The target is a helix-turn-helix DNA binding domain protein from an unclassified Caudoviricetes virus.

Target sequence: MATVTTKKNMVMLTNITEADRDVLSILALKGRLGYAIRIGRTDGMALAKARQLAEKYNWPEGMKTMKQAERFVLACHAAWKSE

Starting nanobody, numbered sequentially along the chain: QVQLQESGGGLVQAGGSLRLSCAVSGSSVIGYTVDWYRQAPGKQRELVASLNFAGGTNYADSVKGRFTITRDNAKNTVYLQMNSLKPEDTAVYYCHARRAFGDFGSGSSSYWGQGTQVTVSS

Folding the sequences together gives this model.
Amino acid sequence: MATVTTKKNMVMLTNITEADRDVLSILALKGRLGYAIRIGRTDGMALAKARQLAEKYNWPEGMKTMKQAERFVLACHAAWKSE
Amino acid sequence: QVQLQESGGGLVQAGGSLRLSCAVSGSSVIGYTVDWYRQAPGKQRELVASLNFAGGTNYADSVKGRFTITRDNAKNTVYLQMNSLKPEDTAVYYCHARRAFGDFGSGSSSYWGQGTQVTVSS
Repeated sequence: MATVTTKKNMVMLTNITEADRDVLSILALKGRLGYAIRIGRTDGMALAKARQLAEKYNWPEGMKTMKQAERFVLACHAAWKSE
Repeated sequence: QVQLQESGGGLVQAGGSLRLSCAVSGSSVIGYTVDWYRQAPGKQRELVASLNFAGGTNYADSVKGRFTITRDNAKNTVYLQMNSLKPEDTAVYYCHARRAFGDFGSGSSSYWGQGTQVTVSS
């Protein structure tokens, strides 16, 4: 069981699963991709990380553009929140 | 409370078809990867097909080209279409749902259906 302590130190997060770390990545990417798209810029690092996760989760759609990457990340976020 | 209810099993002649259903209640199916497993007498339980939250699928080699897993989000249900059935497909089939993403240990992360018997006669 993953544990989050009140000390707010990431080193104190014990028993975090890989799936938990993916949630943290999805949340960060949602913010970064959304911002970059709103200001009309490309965030190459966020795009690359989103593509890595999309491959891991067998995303069947394209991942060439920032908007496509955002669609994937929003789908992940929606799935996580629906739980 | 998440529950899985399976249906569609039964007796069928070799070469025939069946469609299994796994109805999900208590949560949206989009938050889950849904798997079908099967277990024949005297054999280990095996993964047959998997459908992740994104629509990506995987199939056991023994069923590729014959079985298709699909999801109907409006009905909150996952299906296993089984075509060209063989006596070797005879087994109890189980629906299994696992959370697509982590829950940081906050609760149950996977659920099983009760199993449904599929019997394929020669």

Nothing here was measured: every structure and every effect on binding is a model's prediction.

The first design is Gly31His + Phe104Ser. In the starting nanobody, our template, the backbone of Gly31 in CDR1 hydrogen bonds to target Ser82. Phe104 in CDR3 rests against target Asp20, Val23 and Leu24, and its backbone bonds to Asp20. The binder bearing both edits is predicted to stick worse than the template, and it finds no reliable pose. Serine probably cannot cover the greasy patch under the ring, though either edit could be responsible.

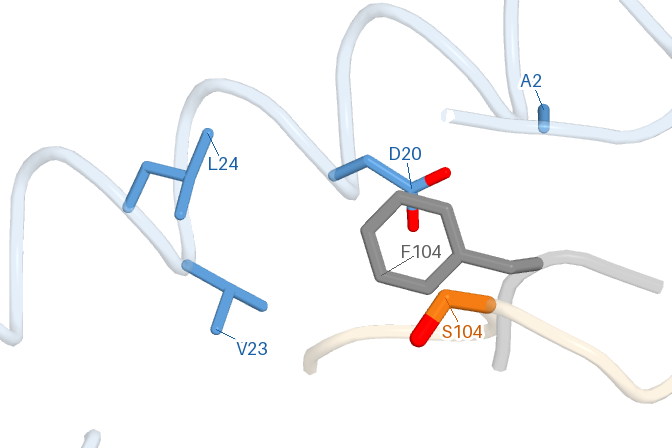
Phe104Ser near target Asp20, Val23 and Leu24, with the old side chain gray, the new one orange and target residues blue. In every panel, a dashed line is a polar contact in that particular model; a bond that most other predictions lack is treated as absent in the text.

Gly105Leu changes a CDR3 residue that only grazes target Met1 and Ala2. Next to the template, this variant is predicted to bind worse. Its placement is uncertain, and with so little contact to lose, the loop may need glycine's flexibility or small size.

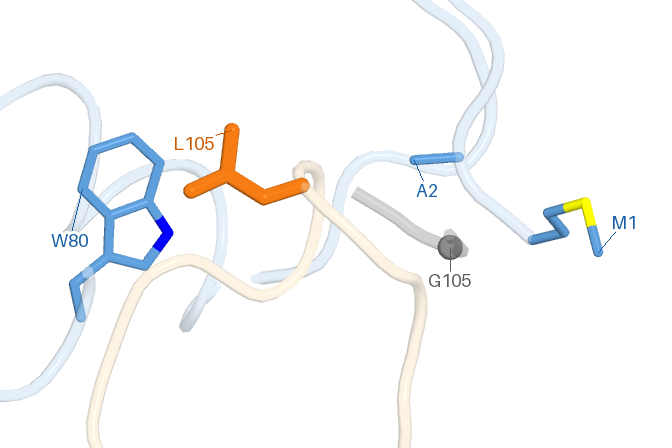
Gly105Leu, overlaid on the template's pose, with target Met1, Ala2 and Trp80.

Asn58Asp adds a negative charge at a CDR2 position with no lasting target contact. The edit neither helps nor hurts predicted binding. Aspartate also stays clear of the target, which likely explains the indifference, and the template keeps its asparagine.

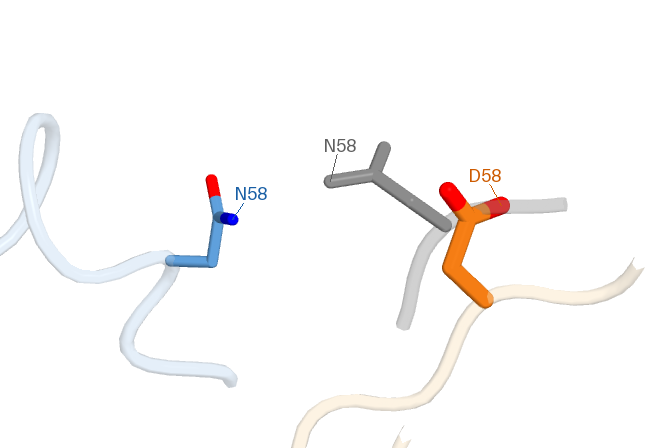
The binder's Asn58Asp, shown with the target's own Asn58.

Phe101Ile replaces a CDR3 ring nestled among target Tyr57, Cys76, Ala79 and Trp80, at a position whose backbone bonds to Glu83. If we introduce it, we see much looser predicted binding. No dependable pose emerges. Isoleucine is hydrophobic too, but its short, branched shape probably cannot fill the space between the target's aromatic residues.

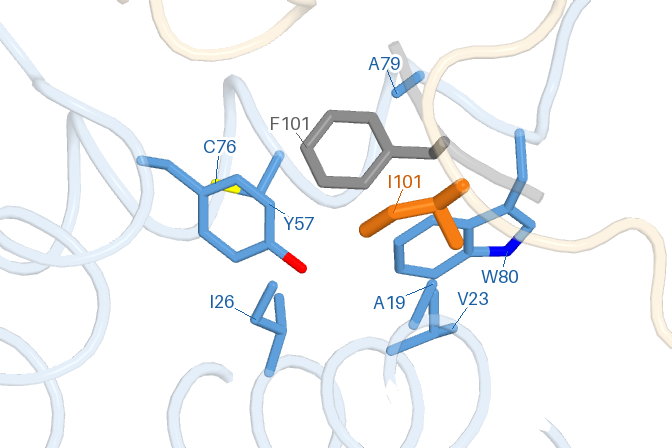
Phe101Ile among target Tyr57, Cys76, Ala79 and Trp80.

Phe104Lys puts a positive charge in place of the ring lying on target Asp20, Val23 and Leu24. This variant's computed binding is far weaker than the template's, with no trustworthy pose. Lysine could in principle pair with Asp20, but covering the two nonpolar residues seems to matter more.

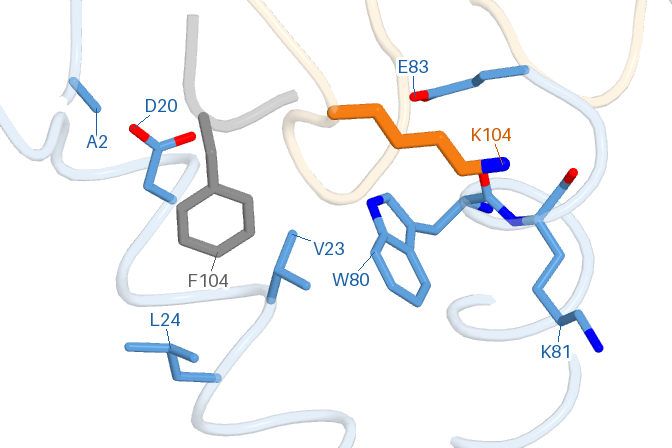
Phe104Lys, overlaid on the template's pose, with target Asp20, Val23 and Leu24.

Gly56Ser adds a small polar side chain in CDR2, where glycine just brushes target Asn58. Following this edit, the modelled complex is more stable. Serine makes the same faint contact, so the interface offers no clear explanation, though a less floppy loop might help. This design becomes the template.

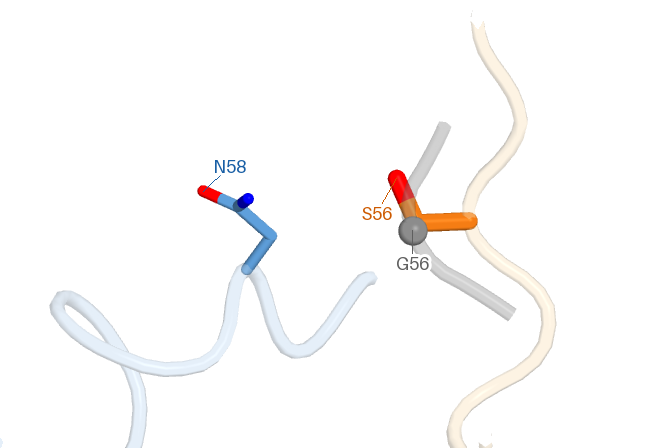
Gly56Ser beside target Asn58.

Ile30Leu + Phe101Ile alters both the CDR1 residue leaning on target Ser82 and the ring held by Tyr57, Cys76, Ala79 and Trp80. The binder bearing the pair is expected to stick far worse than the template, and its pose is unresolved. Phe101Ile was very costly on its own, so we learn little about leucine at 30.

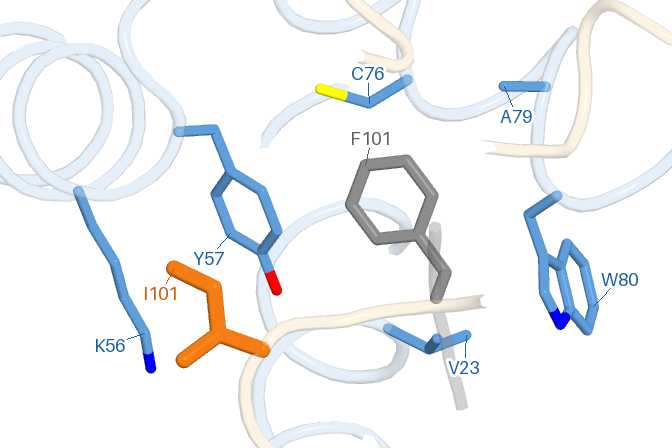
Phe101Ile, overlaid on the template's pose, with target Tyr57, Cys76, Ala79 and Trp80.

Phe101Tyr keeps the ring that contacts target Tyr57, Cys76, Ala79 and Trp80, and adds a hydroxyl. Next to the template, the variant is predicted to bind far worse. It has no convincing pose, which suggests that aromaticity is not enough: the pocket may lack room or a bonding partner for the hydroxyl.

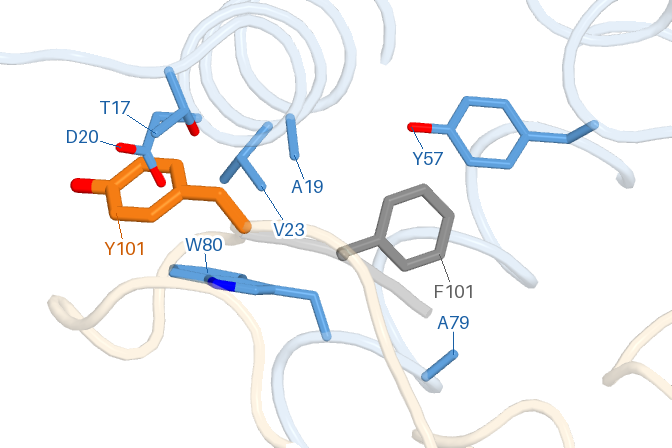
Phe101Tyr, overlaid on the template's pose, with target Val23, Tyr57, Ala79 and Trp80.

Phe104Leu swaps the ring on target Asp20, Val23 and Leu24 for a smaller hydrophobic group. The edit badly hurts predicted binding and leaves the pose in doubt. Leucine carries no charge, so this patch appears to need phenylalanine's broad, flat face as well as its greasiness.

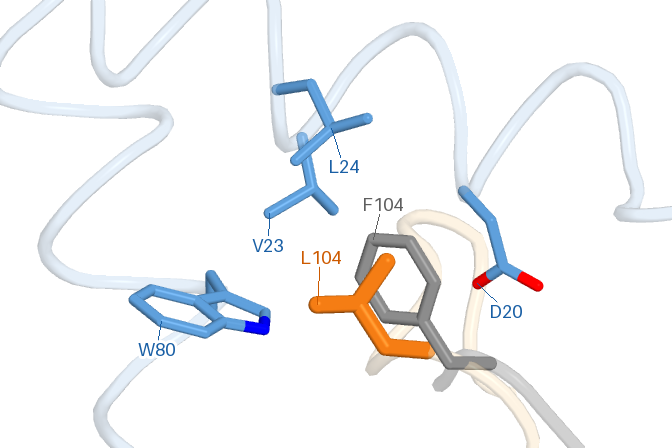
Phe104Leu near target Asp20, Val23, Leu24 and Trp80.

Phe101Ser puts a small polar residue where the ring meets target Tyr57, Cys76, Ala79 and Trp80. With it, we see far looser computed binding. The binder cannot be placed with confidence, presumably because serine leaves this hydrophobic pocket mostly empty.

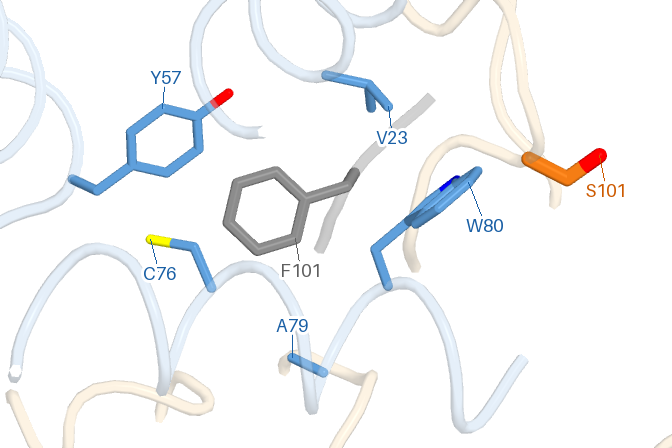
Phe101Ser, overlaid on the template's pose, with target Tyr57, Cys76, Ala79 and Trp80.

Ser27Leu + Ala100Ser spans two loops. In the template, Ser27 in CDR1 hydrogen bonds to the backbone of target Ser82, while Ala100 in CDR3 lightly touches target Tyr57. This variant's predicted binding is far stronger than the template's.

Leu27 makes no steady contact, and binder Ile30 leaves Ser82. Meanwhile the backbone of Ser100 bonds to target Glu83, binder Phe101 packs against that same residue, and binder Ser56 bonds to the backbone of target Asn58. The grip seems to shift toward CDR2 and CDR3, though this design cannot divide the credit between its edits. Both go into the template.

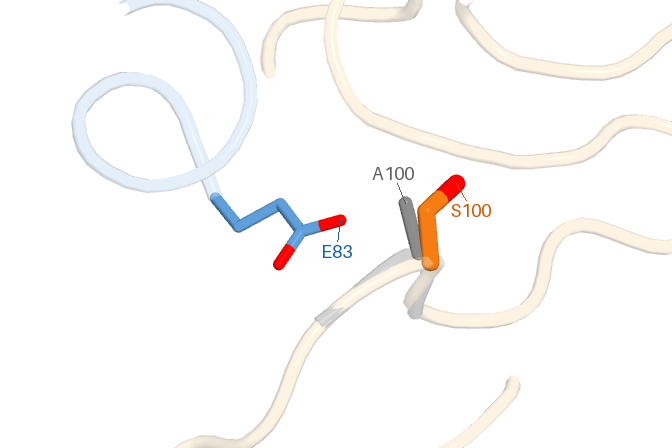
Ala100Ser beside target Glu83.

Ser100Ala restores alanine at the position whose backbone bonds to target Glu83, leaving Leu27 in place. Following this edit, the complex is predicted to be less stable. Serine therefore contributes, and it stays. Alanine keeps the backbone bond, so the contacts don't explain the difference; perhaps the hydroxyl helps shape the loop.

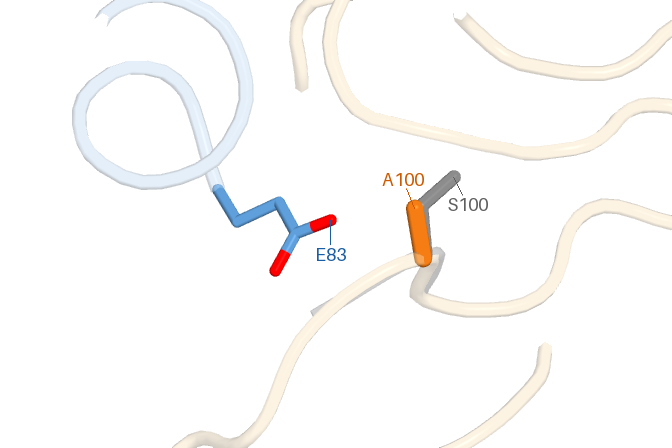
Ser100Ala beside target Glu83.

Phe104Met offers a long, flexible hydrophobic chain in place of the ring on target Asp20, Val23 and Leu24. The binder bearing it is predicted to stick far worse than the template, without a settled pose. Like leucine and lysine, methionine lacks the rigid, flat surface this spot seems to prefer.

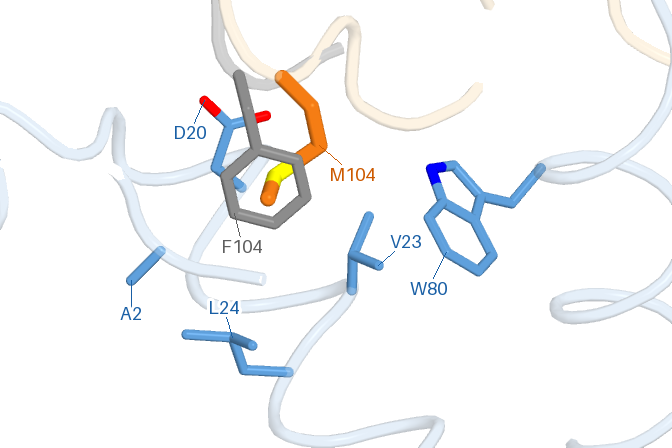
Phe104Met near target Asp20, Val23, Leu24 and Trp80.

Ser28Ala removes a hydroxyl from a CDR1 residue that skims target Ser82. The variant and the template are predicted to bind about equally well. Alanine skims Ser82 too, and binder Phe53 picks up contact with target Trp59. The hydroxyl probably does little here, and the template is unchanged.

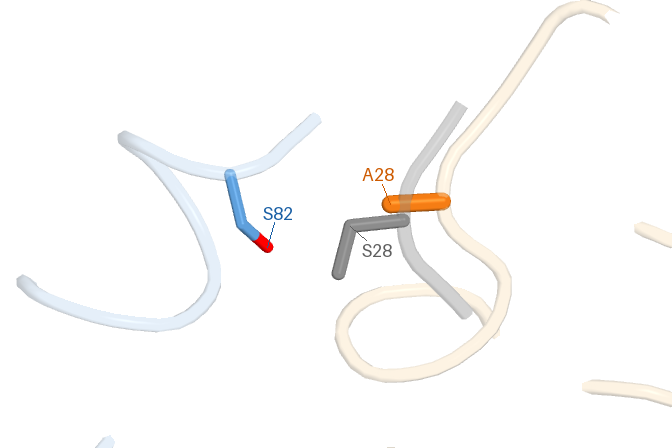
Ser28Ala near target Ser82.

Asp103His changes a CDR3 residue whose backbone bonds to target Asp20, holding two negative side chains close together. The edit helps predicted binding. Mostly neutral histidine keeps the bond and likely relieves the repulsion, and the gain comes even though binder Arg99 loses its salt bridge to target Glu83. His103 joins the template.

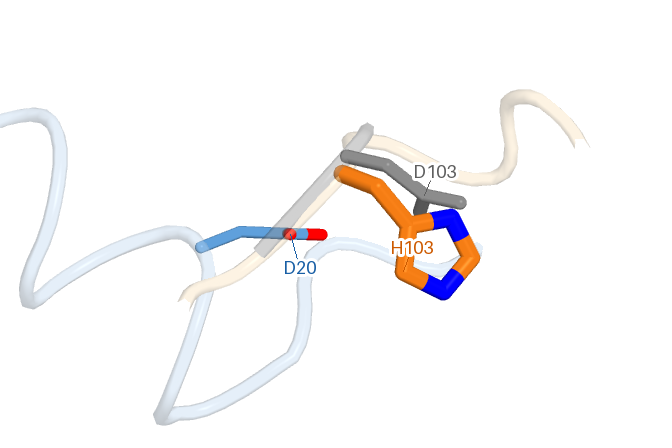
Asp103His beside target Asp20.

His103Lys puts a full positive charge on that same residue, whose backbone is bonded to target Asp20. If we introduce it, we see much looser predicted binding.

Lysine keeps the bond, packs against target Trp80 and bonds to its backbone, but forms no salt bridge with Asp20. Elsewhere, binder Ser28, Ser56 and Phe101 gain contacts, while Tyr32 and Arg99 stop packing on target Glu83 and Ala54 leaves target Pro60. The long chain may pull the interface out of its preferred arrangement, although these mixed changes don't clearly account for so large a drop. Histidine stays.

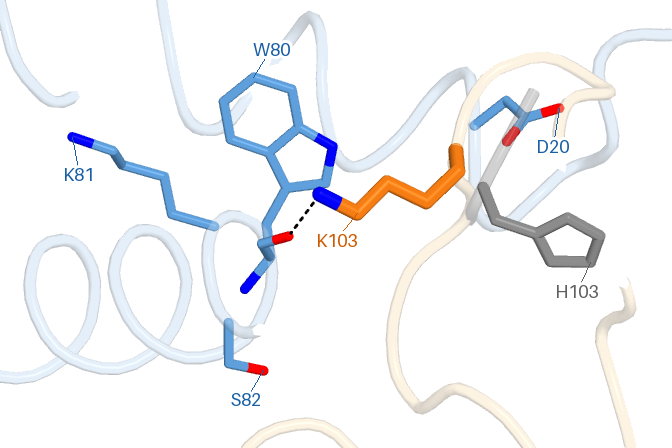
His103Lys with target Asp20, Trp80, Lys81 and Ser82.

The best design overall carries Ser27Leu + Gly56Ser + Ala100Ser + Asp103His. It is predicted to bind far better than the starting nanobody, with a confidently modelled interface.

Final sequence: QVQLQESGGGLVQAGGSLRLSCAVSGLSVIGYTVDWYRQAPGKQRELVASLNFAGSTNYADSVKGRFTITRDNAKNTVYLQMNSLKPEDTAVYYCHARRSFGHFGSGSSSYWGQGTQVTVSS

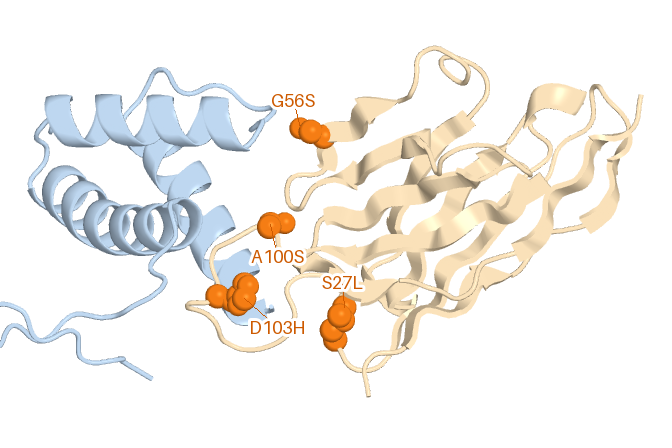
The final complex, with the target pale blue, the binder pale orange and the side chains that differ from the start as orange spheres.

Against this target, the predictions favor two phenylalanines in CDR3. Phe101 fills the pocket formed by target Ile26, Tyr57, Cys76, Ala79 and Trp80, and Phe104 covers Asp20, Val23 and Leu24. Every replacement tried at either position lowers predicted binding, even tyrosine at 101 and the nonpolar leucine and methionine at 104. Around them, the binder's backbone from 100 to 104 hydrogen bonds to target Glu83, Trp80 and Asp20. In this loop the predictions prefer serine to alanine at 100, histidine to either charged residue tried at 103, and glycine to bulky leucine at 105.

CDR2 supports this core. Phe53 and Ala54 pack around target Trp59, while Asn52 and the favored Ser56 bond to the backbone of target Tyr57 and Asn58. In CDR1, Gly31 and Tyr32 hold target Ser82 and Glu83, and Leu27 is carried along without a steady contact. Binder positions 28 and 58 tolerate the mild edits tried. Above all, the predictions argue against disturbing either CDR3 phenylalanine or placing a charged side chain at 103.